# Antibody mutations against a Microbulbifer monooxygenase

The target is antibiotic biosynthesis monooxygenase from Microbulbifer.

Target sequence: MIYVLIEREIALDLESTYEEAARRLLTNAYQTTGFVDGHTYTEMGNPLRRFTMSRWKSILHWQHWYDSEERRDQMAQLAPMLAHEEKITILEDASTVASGQPRPASVVTG

Starting antibody Fv, numbered sequentially along each chain: VH: QVQLVQSGAEVKKPGSSVKVSCKASGYTFTKYAIHWVRQAPGQGLEWIGVIGVGRDVNAYNQKFKGRATITADKSTSTAYMELSSLRSEDTAVYYCARLNPSALVLTEEDFVWGQGTLVTVSS VL: QIQLTQSPSSLSASVGDRVTITCSASSSVRSVYWYQQKPGKAPKAWIYKTSNLLSGVPSRFSGSGSGTDYTLTISSLQPEDFATYYCQQFSSKPYTFGGGTKVEIK

Every structure and binding effect here is predicted by computer rather than measured at the bench.

## Heavy p.Arg55Leu

Q: Is heavy p.Arg55Leu favourable or unfavourable for binding?

A: It is predicted to be favourable, and this becomes the working design. In CDR-H2, arginine touches target Thr17, Ala21 and Met81 and forms a salt bridge with Glu20, but sits near the like charge of Arg24. Leucine rests against target Gln77 instead. A nonpolar side chain may suit this spot better.

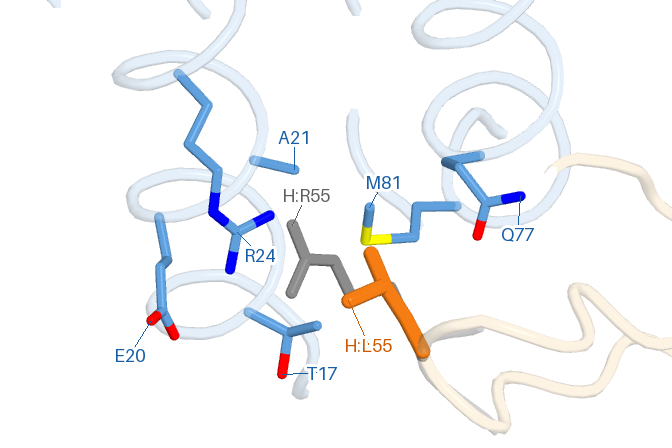
Heavy p.Arg55Leu, with the old side chain gray, the new one orange, and target Thr17, Glu20, Ala21, Arg24, Gln77 and Met81 blue. Only one of the repeated predictions is pictured each time, with dashes for its possible hydrogen bonds; some don't hold up in repeat predictions, and the text doesn't count them.

## Heavy p.Leu55Asn

Q: Would one expect heavy p.Leu55Asn to bind less well than the working design?

A: Yes, far weaker binding is expected. Leucine lies against target Gln77, while the asparagine design cannot be placed reliably. The two side chains are similar in size, so polarity is the likelier problem.

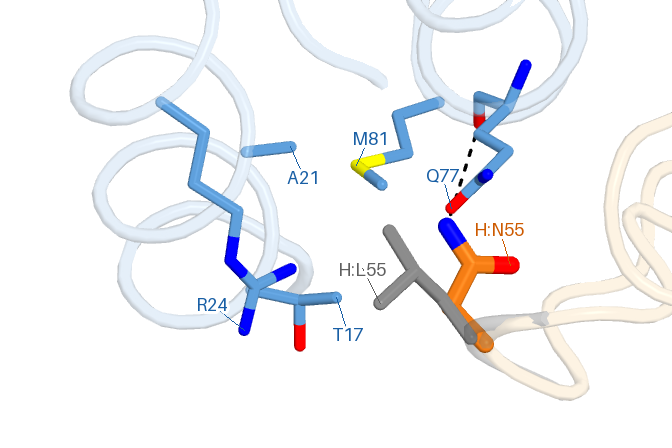
Heavy p.Leu55Asn near target Arg24, Gln77 and Met81.

## Heavy p.Leu55Asp

Q: Does heavy p.Leu55Asp loosen the predicted hold on the target?

A: Yes, the predicted hold drops sharply, and no dependable pose emerges. Aspartate could in principle attract target Arg24, but apparently cannot replace leucine's nonpolar contact with Gln77. Leucine stays.

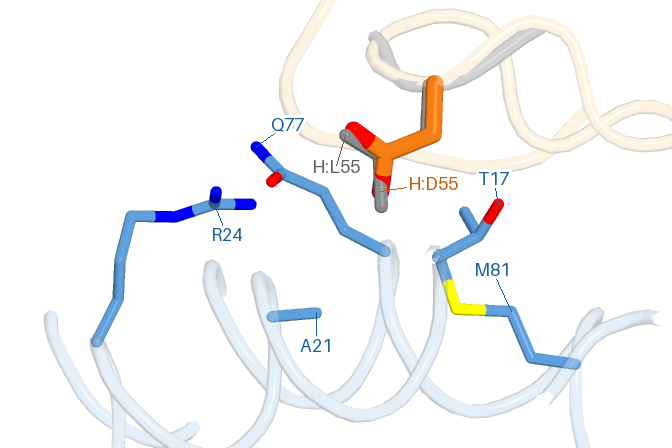
Heavy p.Leu55Asp near target Arg24, Gln77 and Met81.

## Heavy p.Asp110Glu

Q: Does heavy p.Asp110Glu make a stronger or weaker candidate?

A: A much weaker one, by prediction. In CDR-H3, aspartate forms a salt bridge with target Arg72. Glutamate keeps the charge yet leaves the complex uncertain, suggesting that its extra length is a poor fit.

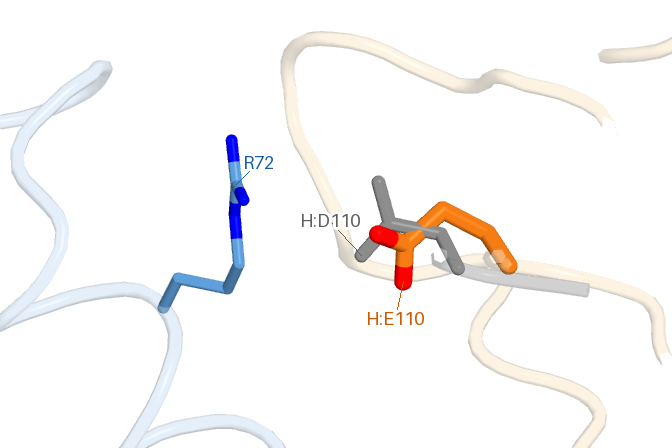
Heavy p.Asp110Glu beside target Arg72.

## Light p.Arg30Tyr

Q: How would light p.Arg30Tyr change the interaction?

A: It is predicted to weaken it greatly. This CDR-L1 arginine touches target Glu85, Lys87 and Gly110 and hydrogen-bonds to the Glu86 backbone. Tyrosine gives no trustworthy pose; the acidic stretch may prefer a flexible, positive partner.

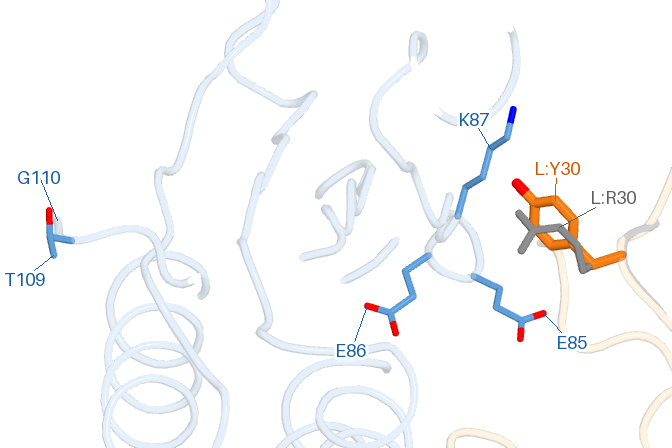
Light p.Arg30Tyr with target Glu85, Glu86, Lys87 and Gly110.

## Heavy p.Val53Ser

Q: Is heavy p.Val53Ser favourable or unfavourable?

A: Strongly unfavourable, the prediction says. Valine has no consistent target contact and the serine design has no reliable placement, so contacts don't explain this result.

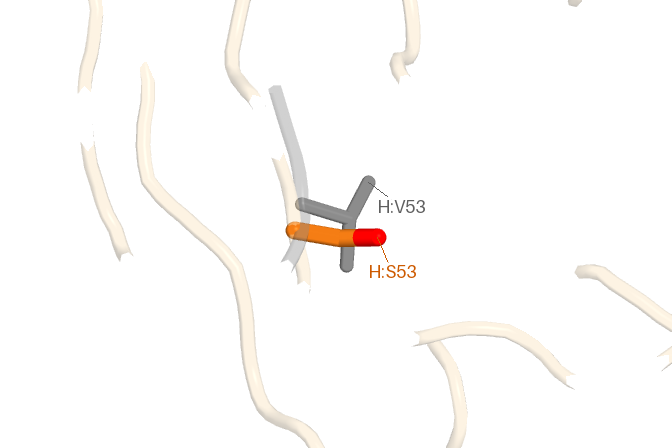
Heavy p.Val53Ser, with no target residue close enough to draw.

## Heavy p.Asn100Leu + p.Asp110Trp

Q: Is heavy p.Asn100Leu + p.Asp110Trp expected to bind less well than the working design?

A: Yes, much weaker binding is predicted, with the pose unresolved. Heavy Asn100 only grazes target Arg72 and Ala76, whereas heavy Asp110 pairs with Arg72's charge. Tryptophan cannot make that salt bridge, though either mutation could contribute.

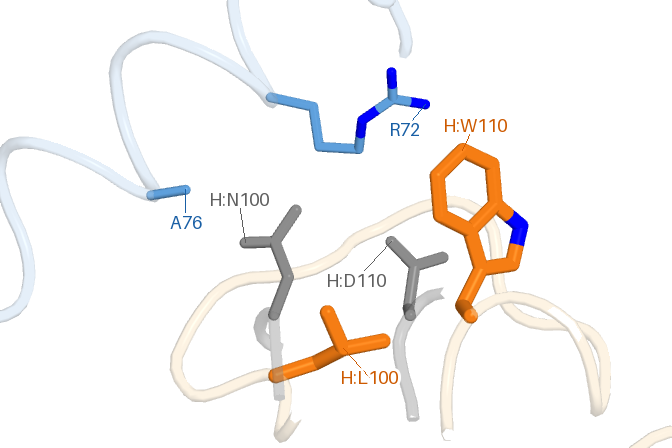
Heavy p.Asn100Leu + p.Asp110Trp with target Arg72 and Ala76.

## Heavy p.Asn58Ala + p.Pro101Ile + p.Leu104Ser

Q: Does heavy p.Asn58Ala + p.Pro101Ile + p.Leu104Ser reduce the predicted hold?

A: No, the modelled hold becomes firmer, and all three join the working design. Heavy 104 gives up contact with target Tyr66 and Val107 but keeps its backbone hydrogen bond to Asp67, which serine's hydroxyl now bonds as well. Heavy 58 and 101 make no lasting target contact before or after, and light Arg30 loses touch with target Gly110. The new bond may help, but the credit cannot be separated.

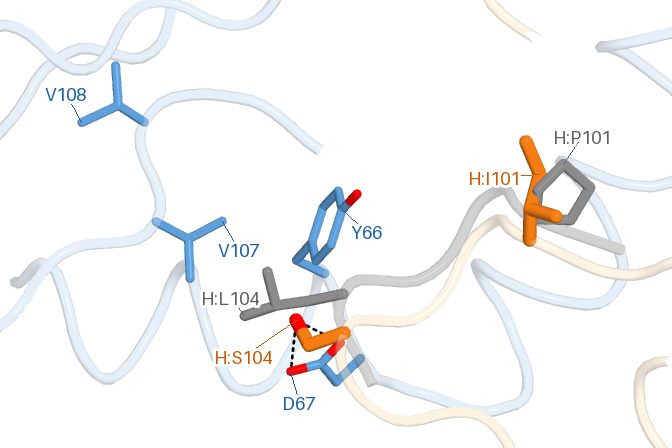
Heavy p.Pro101Ile + p.Leu104Ser with target Tyr66, Asp67, Val107 and Val108.

## Heavy p.Gly52Arg + p.Ser104Gly

Q: Is heavy p.Gly52Arg + p.Ser104Gly a stronger or weaker candidate?

A: Far weaker, as computed, with no convincing pose. Heavy Gly52 skims target Ala76, Gln77 and Pro80, where arginine may not fit. Glycine at heavy 104 also removes the hydroxyl that bonds target Asp67. Either could be costly.

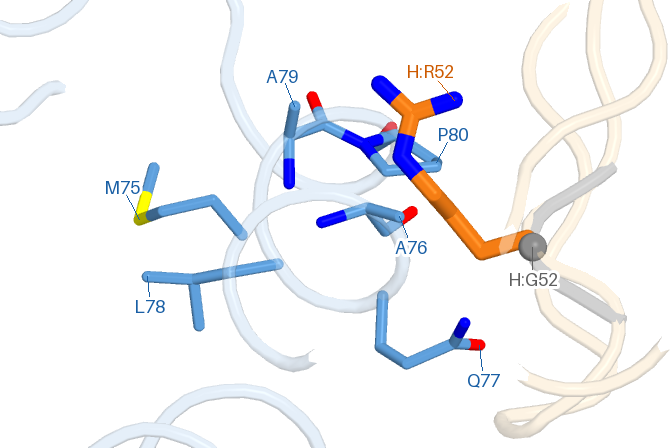
Heavy p.Gly52Arg laid onto the earlier design's pose, near target Ala76, Gln77 and Pro80.

## Heavy p.Asn100Gly + light p.Arg30Leu

Q: How would heavy p.Asn100Gly + light p.Arg30Leu affect the interaction?

A: It is expected to weaken it. Leucine still touches target Glu85, but loses arginine's salt bridge to it, the bonds to the Glu85 and Glu86 backbone, and the Lys87 contact. Glycine drops a faint contact with target Arg72. Gains elsewhere apparently fall short: heavy Ile101 meets target Arg72, and heavy Ser102 hydrogen-bonds to target Tyr66 and Glu86.

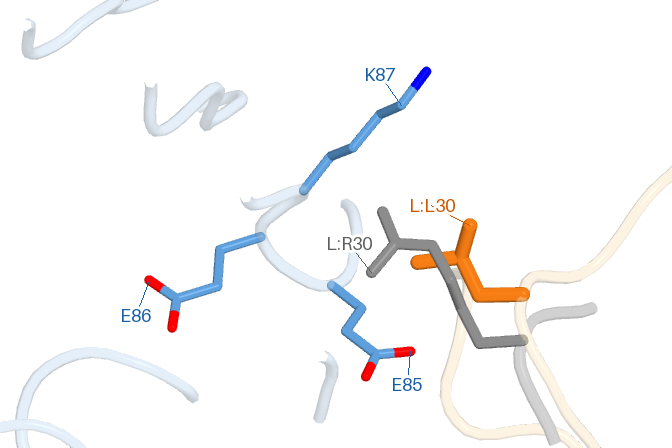
Light p.Arg30Leu with target Glu85, Glu86 and Lys87.

## Light p.Arg30Tyr + p.Lys93Tyr

Q: Is light p.Arg30Tyr + p.Lys93Tyr favourable or unfavourable?

A: It is predicted to be very unfavourable, and its placement is uncertain. Light Arg30 engages target Glu85 to Lys87, while light Lys93 lies against target Pro80 and bonds the backbone of Ala79, Leu82 and Ala83. Rigid rings probably cannot reproduce the reach of these flexible hydrogen-bond donors.

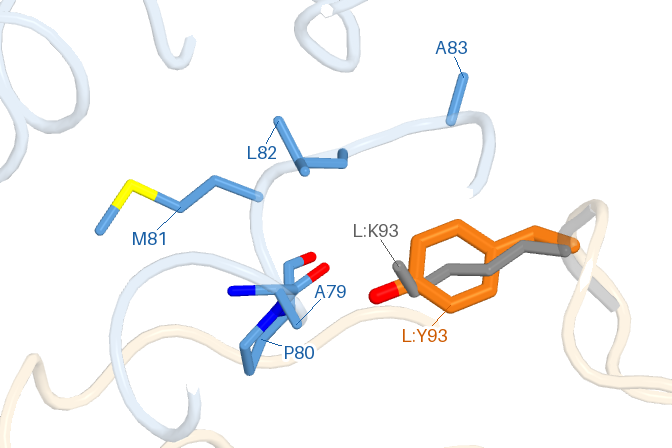
Light p.Lys93Tyr laid onto the earlier design's pose, with target Ala79 through Ala83.

## Heavy p.Ala33Arg + heavy p.Asp56Gly + light p.Phe90His

Q: Would one expect poorer binding from heavy p.Ala33Arg + heavy p.Asp56Gly + light p.Phe90His?

A: No, comparable binding is expected, and the working design stands. Where alanine brushes target Ala76, arginine lies along Ala76, Ala79 and Pro80. Heavy 56 still lacks steady contact, and light 90 still grazes target Glu85. Target Arg72 gains a hydrogen bond with heavy Tyr32 but loses its salt bridge with heavy Asp110, so gains and losses may cancel.

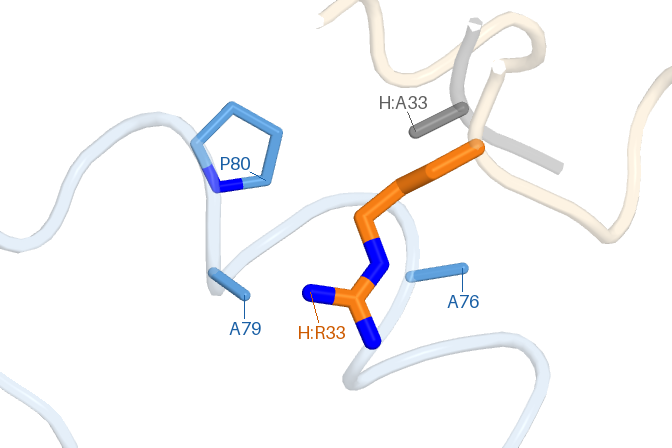
Heavy p.Ala33Arg with target Ala76, Ala79 and Pro80.

## Heavy p.Lys31Glu + p.Val50Leu

Q: Does heavy p.Lys31Glu + p.Val50Leu loosen the modelled hold?

A: Yes, the predicted hold is greatly reduced. Lysine's salt bridge with target Asp73 becomes a meeting of negative charges, while heavy 50 touches target Pro80 either way. Heavy Thr30, Gly54 and Leu55 also lose their backbone hydrogen bonds to target Gln77. Repulsion is a plausible cause, though it is not tested alone.

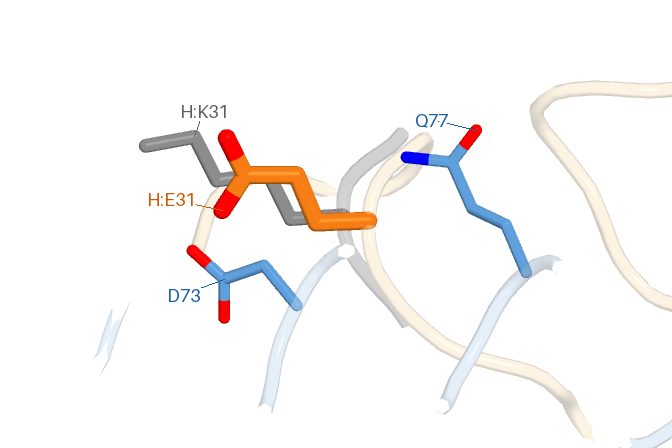
Heavy p.Lys31Glu with target Asp73 and Gln77.

## Light p.Arg30Tyr + p.Ser92Asn

Q: Would light p.Arg30Tyr + p.Ser92Asn be a stronger or weaker candidate?

A: Much weaker, by prediction, with no clear pose. The pair removes arginine's salt bridge with target Glu85 and replaces the serine that hydrogen-bonds to target His84. Asparagine's share of the loss is unknown.

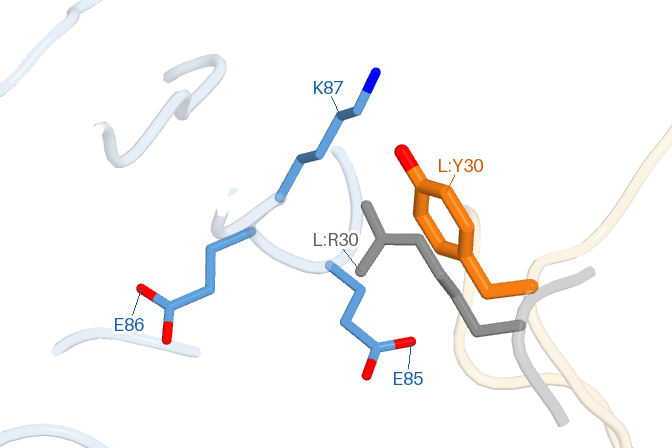
Light p.Arg30Tyr with target Glu85, Glu86 and Lys87.

## Light p.Arg30Tyr on the current working design

Q: How does light p.Arg30Tyr alone change the interaction now?

A: It weakens the modelled interaction. This time there is a pose to inspect: tyrosine leans on target Glu85 and Gly110, but lacks arginine's salt bridge and its bonds to the Glu85 and Glu86 backbone. As with leucine, surface contact seems a poor substitute for those polar links.

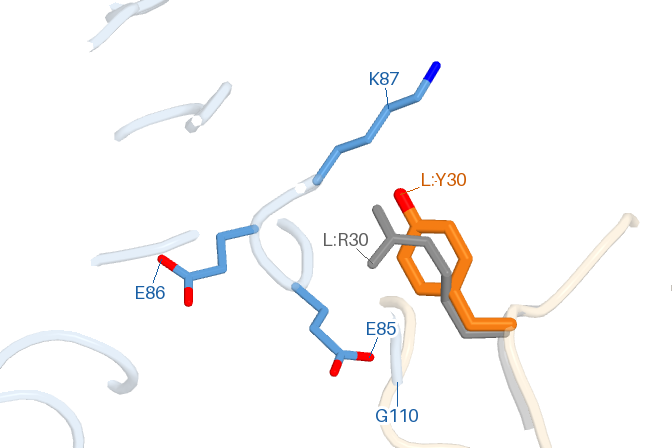
Light p.Arg30Tyr with target Glu85, Glu86, Lys87 and Gly110.

## Heavy p.Gly54Glu + p.Ser104Tyr

Q: Is heavy p.Gly54Glu + p.Ser104Tyr favourable or unfavourable?

A: The pair is predicted to be favourable, and both enter the working design. Glutamate keeps glycine's backbone bond to target Gln77, rests against that residue and adds a salt bridge with Arg24. Tyrosine gives up serine's side-chain bond to target Asp67 but keeps the backbone bond. It also hydrogen-bonds to target Trp62 and spreads across Trp62, Gln63, Tyr66, Asp67, Val108 and Thr109.

Elsewhere, heavy Tyr32 bonds target Glu69, while heavy Ile101 and Ala103 reach target Glu85 and Asp67, respectively. Both charge pairing and the broad ring plausibly help, but neither is isolated.

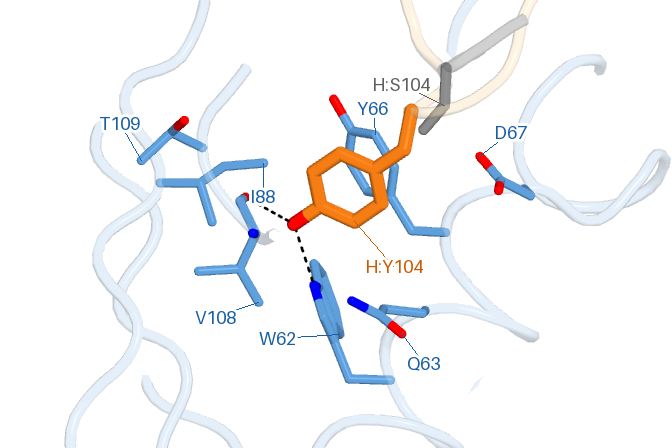
Heavy p.Ser104Tyr among target Trp62, Gln63, Tyr66, Asp67, Val108 and Thr109.

## Heavy p.Ser102Leu

Q: Would heavy p.Ser102Leu be expected to bind less well than the working design?

A: Yes, far weaker binding is predicted, so serine stays. Both side chains touch target Met75, but with leucine, heavy Tyr32 loses target Glu69 and heavy Ile101 loses target Glu85. The extra bulk may shift CDR-H3 and its neighbours.

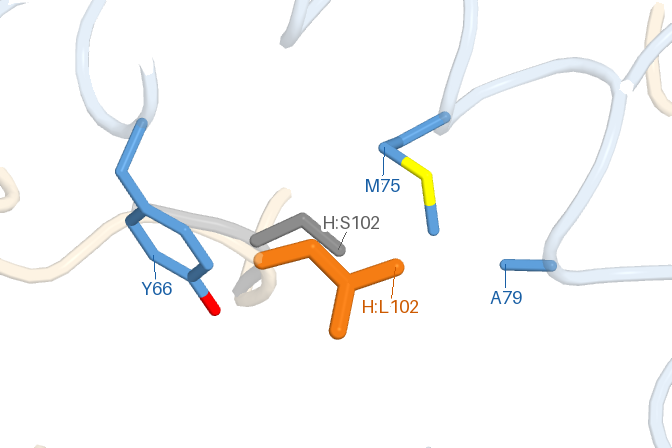
Heavy p.Ser102Leu with target Tyr66, Met75 and Ala79.

## The final design and what this target wants

The best design carries heavy p.Gly54Glu + p.Arg55Leu + p.Asn58Ala + p.Pro101Ile + p.Leu104Tyr and is predicted to bind far better than the start.

Final sequence: VH: QVQLVQSGAEVKKPGSSVKVSCKASGYTFTKYAIHWVRQAPGQGLEWIGVIGVELDVAAYNQKFKGRATITADKSTSTAYMELSSLRSEDTAVYYCARLNISAYVLTEEDFVWGQGTLVTVSS VL: QIQLTQSPSSLSASVGDRVTITCSASSSVRSVYWYQQKPGKAPKAWIYKTSNLLSGVPSRFSGSGSGTDYTLTISSLQPEDFATYYCQQFSSKPYTFGGGTKVEIK

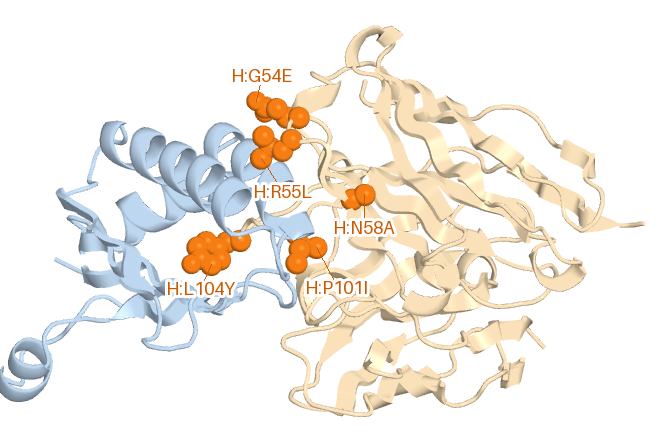
The final complex, with the target pale blue, the binder pale orange and side chains that differ from the start as orange spheres.

On the heavy chain, the predictions favour nonpolar leucine at 55 beside target Gln77. They also favour, as a pair, glutamate at 54 facing target Arg24 and tyrosine at 104 covering the patch around target Trp62 and Tyr66. They support keeping positive heavy Lys31 by target Asp73 and short, acidic heavy Asp110 against target Arg72.

On the light chain, they favour Arg30 at target Glu85 and Glu86, with light Ser91, Ser92 and Lys93 supplying hydrogen bonds along target Ala79 to Glu85.

They disfavour asparagine or aspartate at heavy 55, serine at heavy 53, leucine's bulk at heavy 102, a longer acid at heavy 110 and tyrosine at light 30. Arginine at heavy 52 and charge reversal at heavy 31 also look risky, though each appears only alongside another mutation.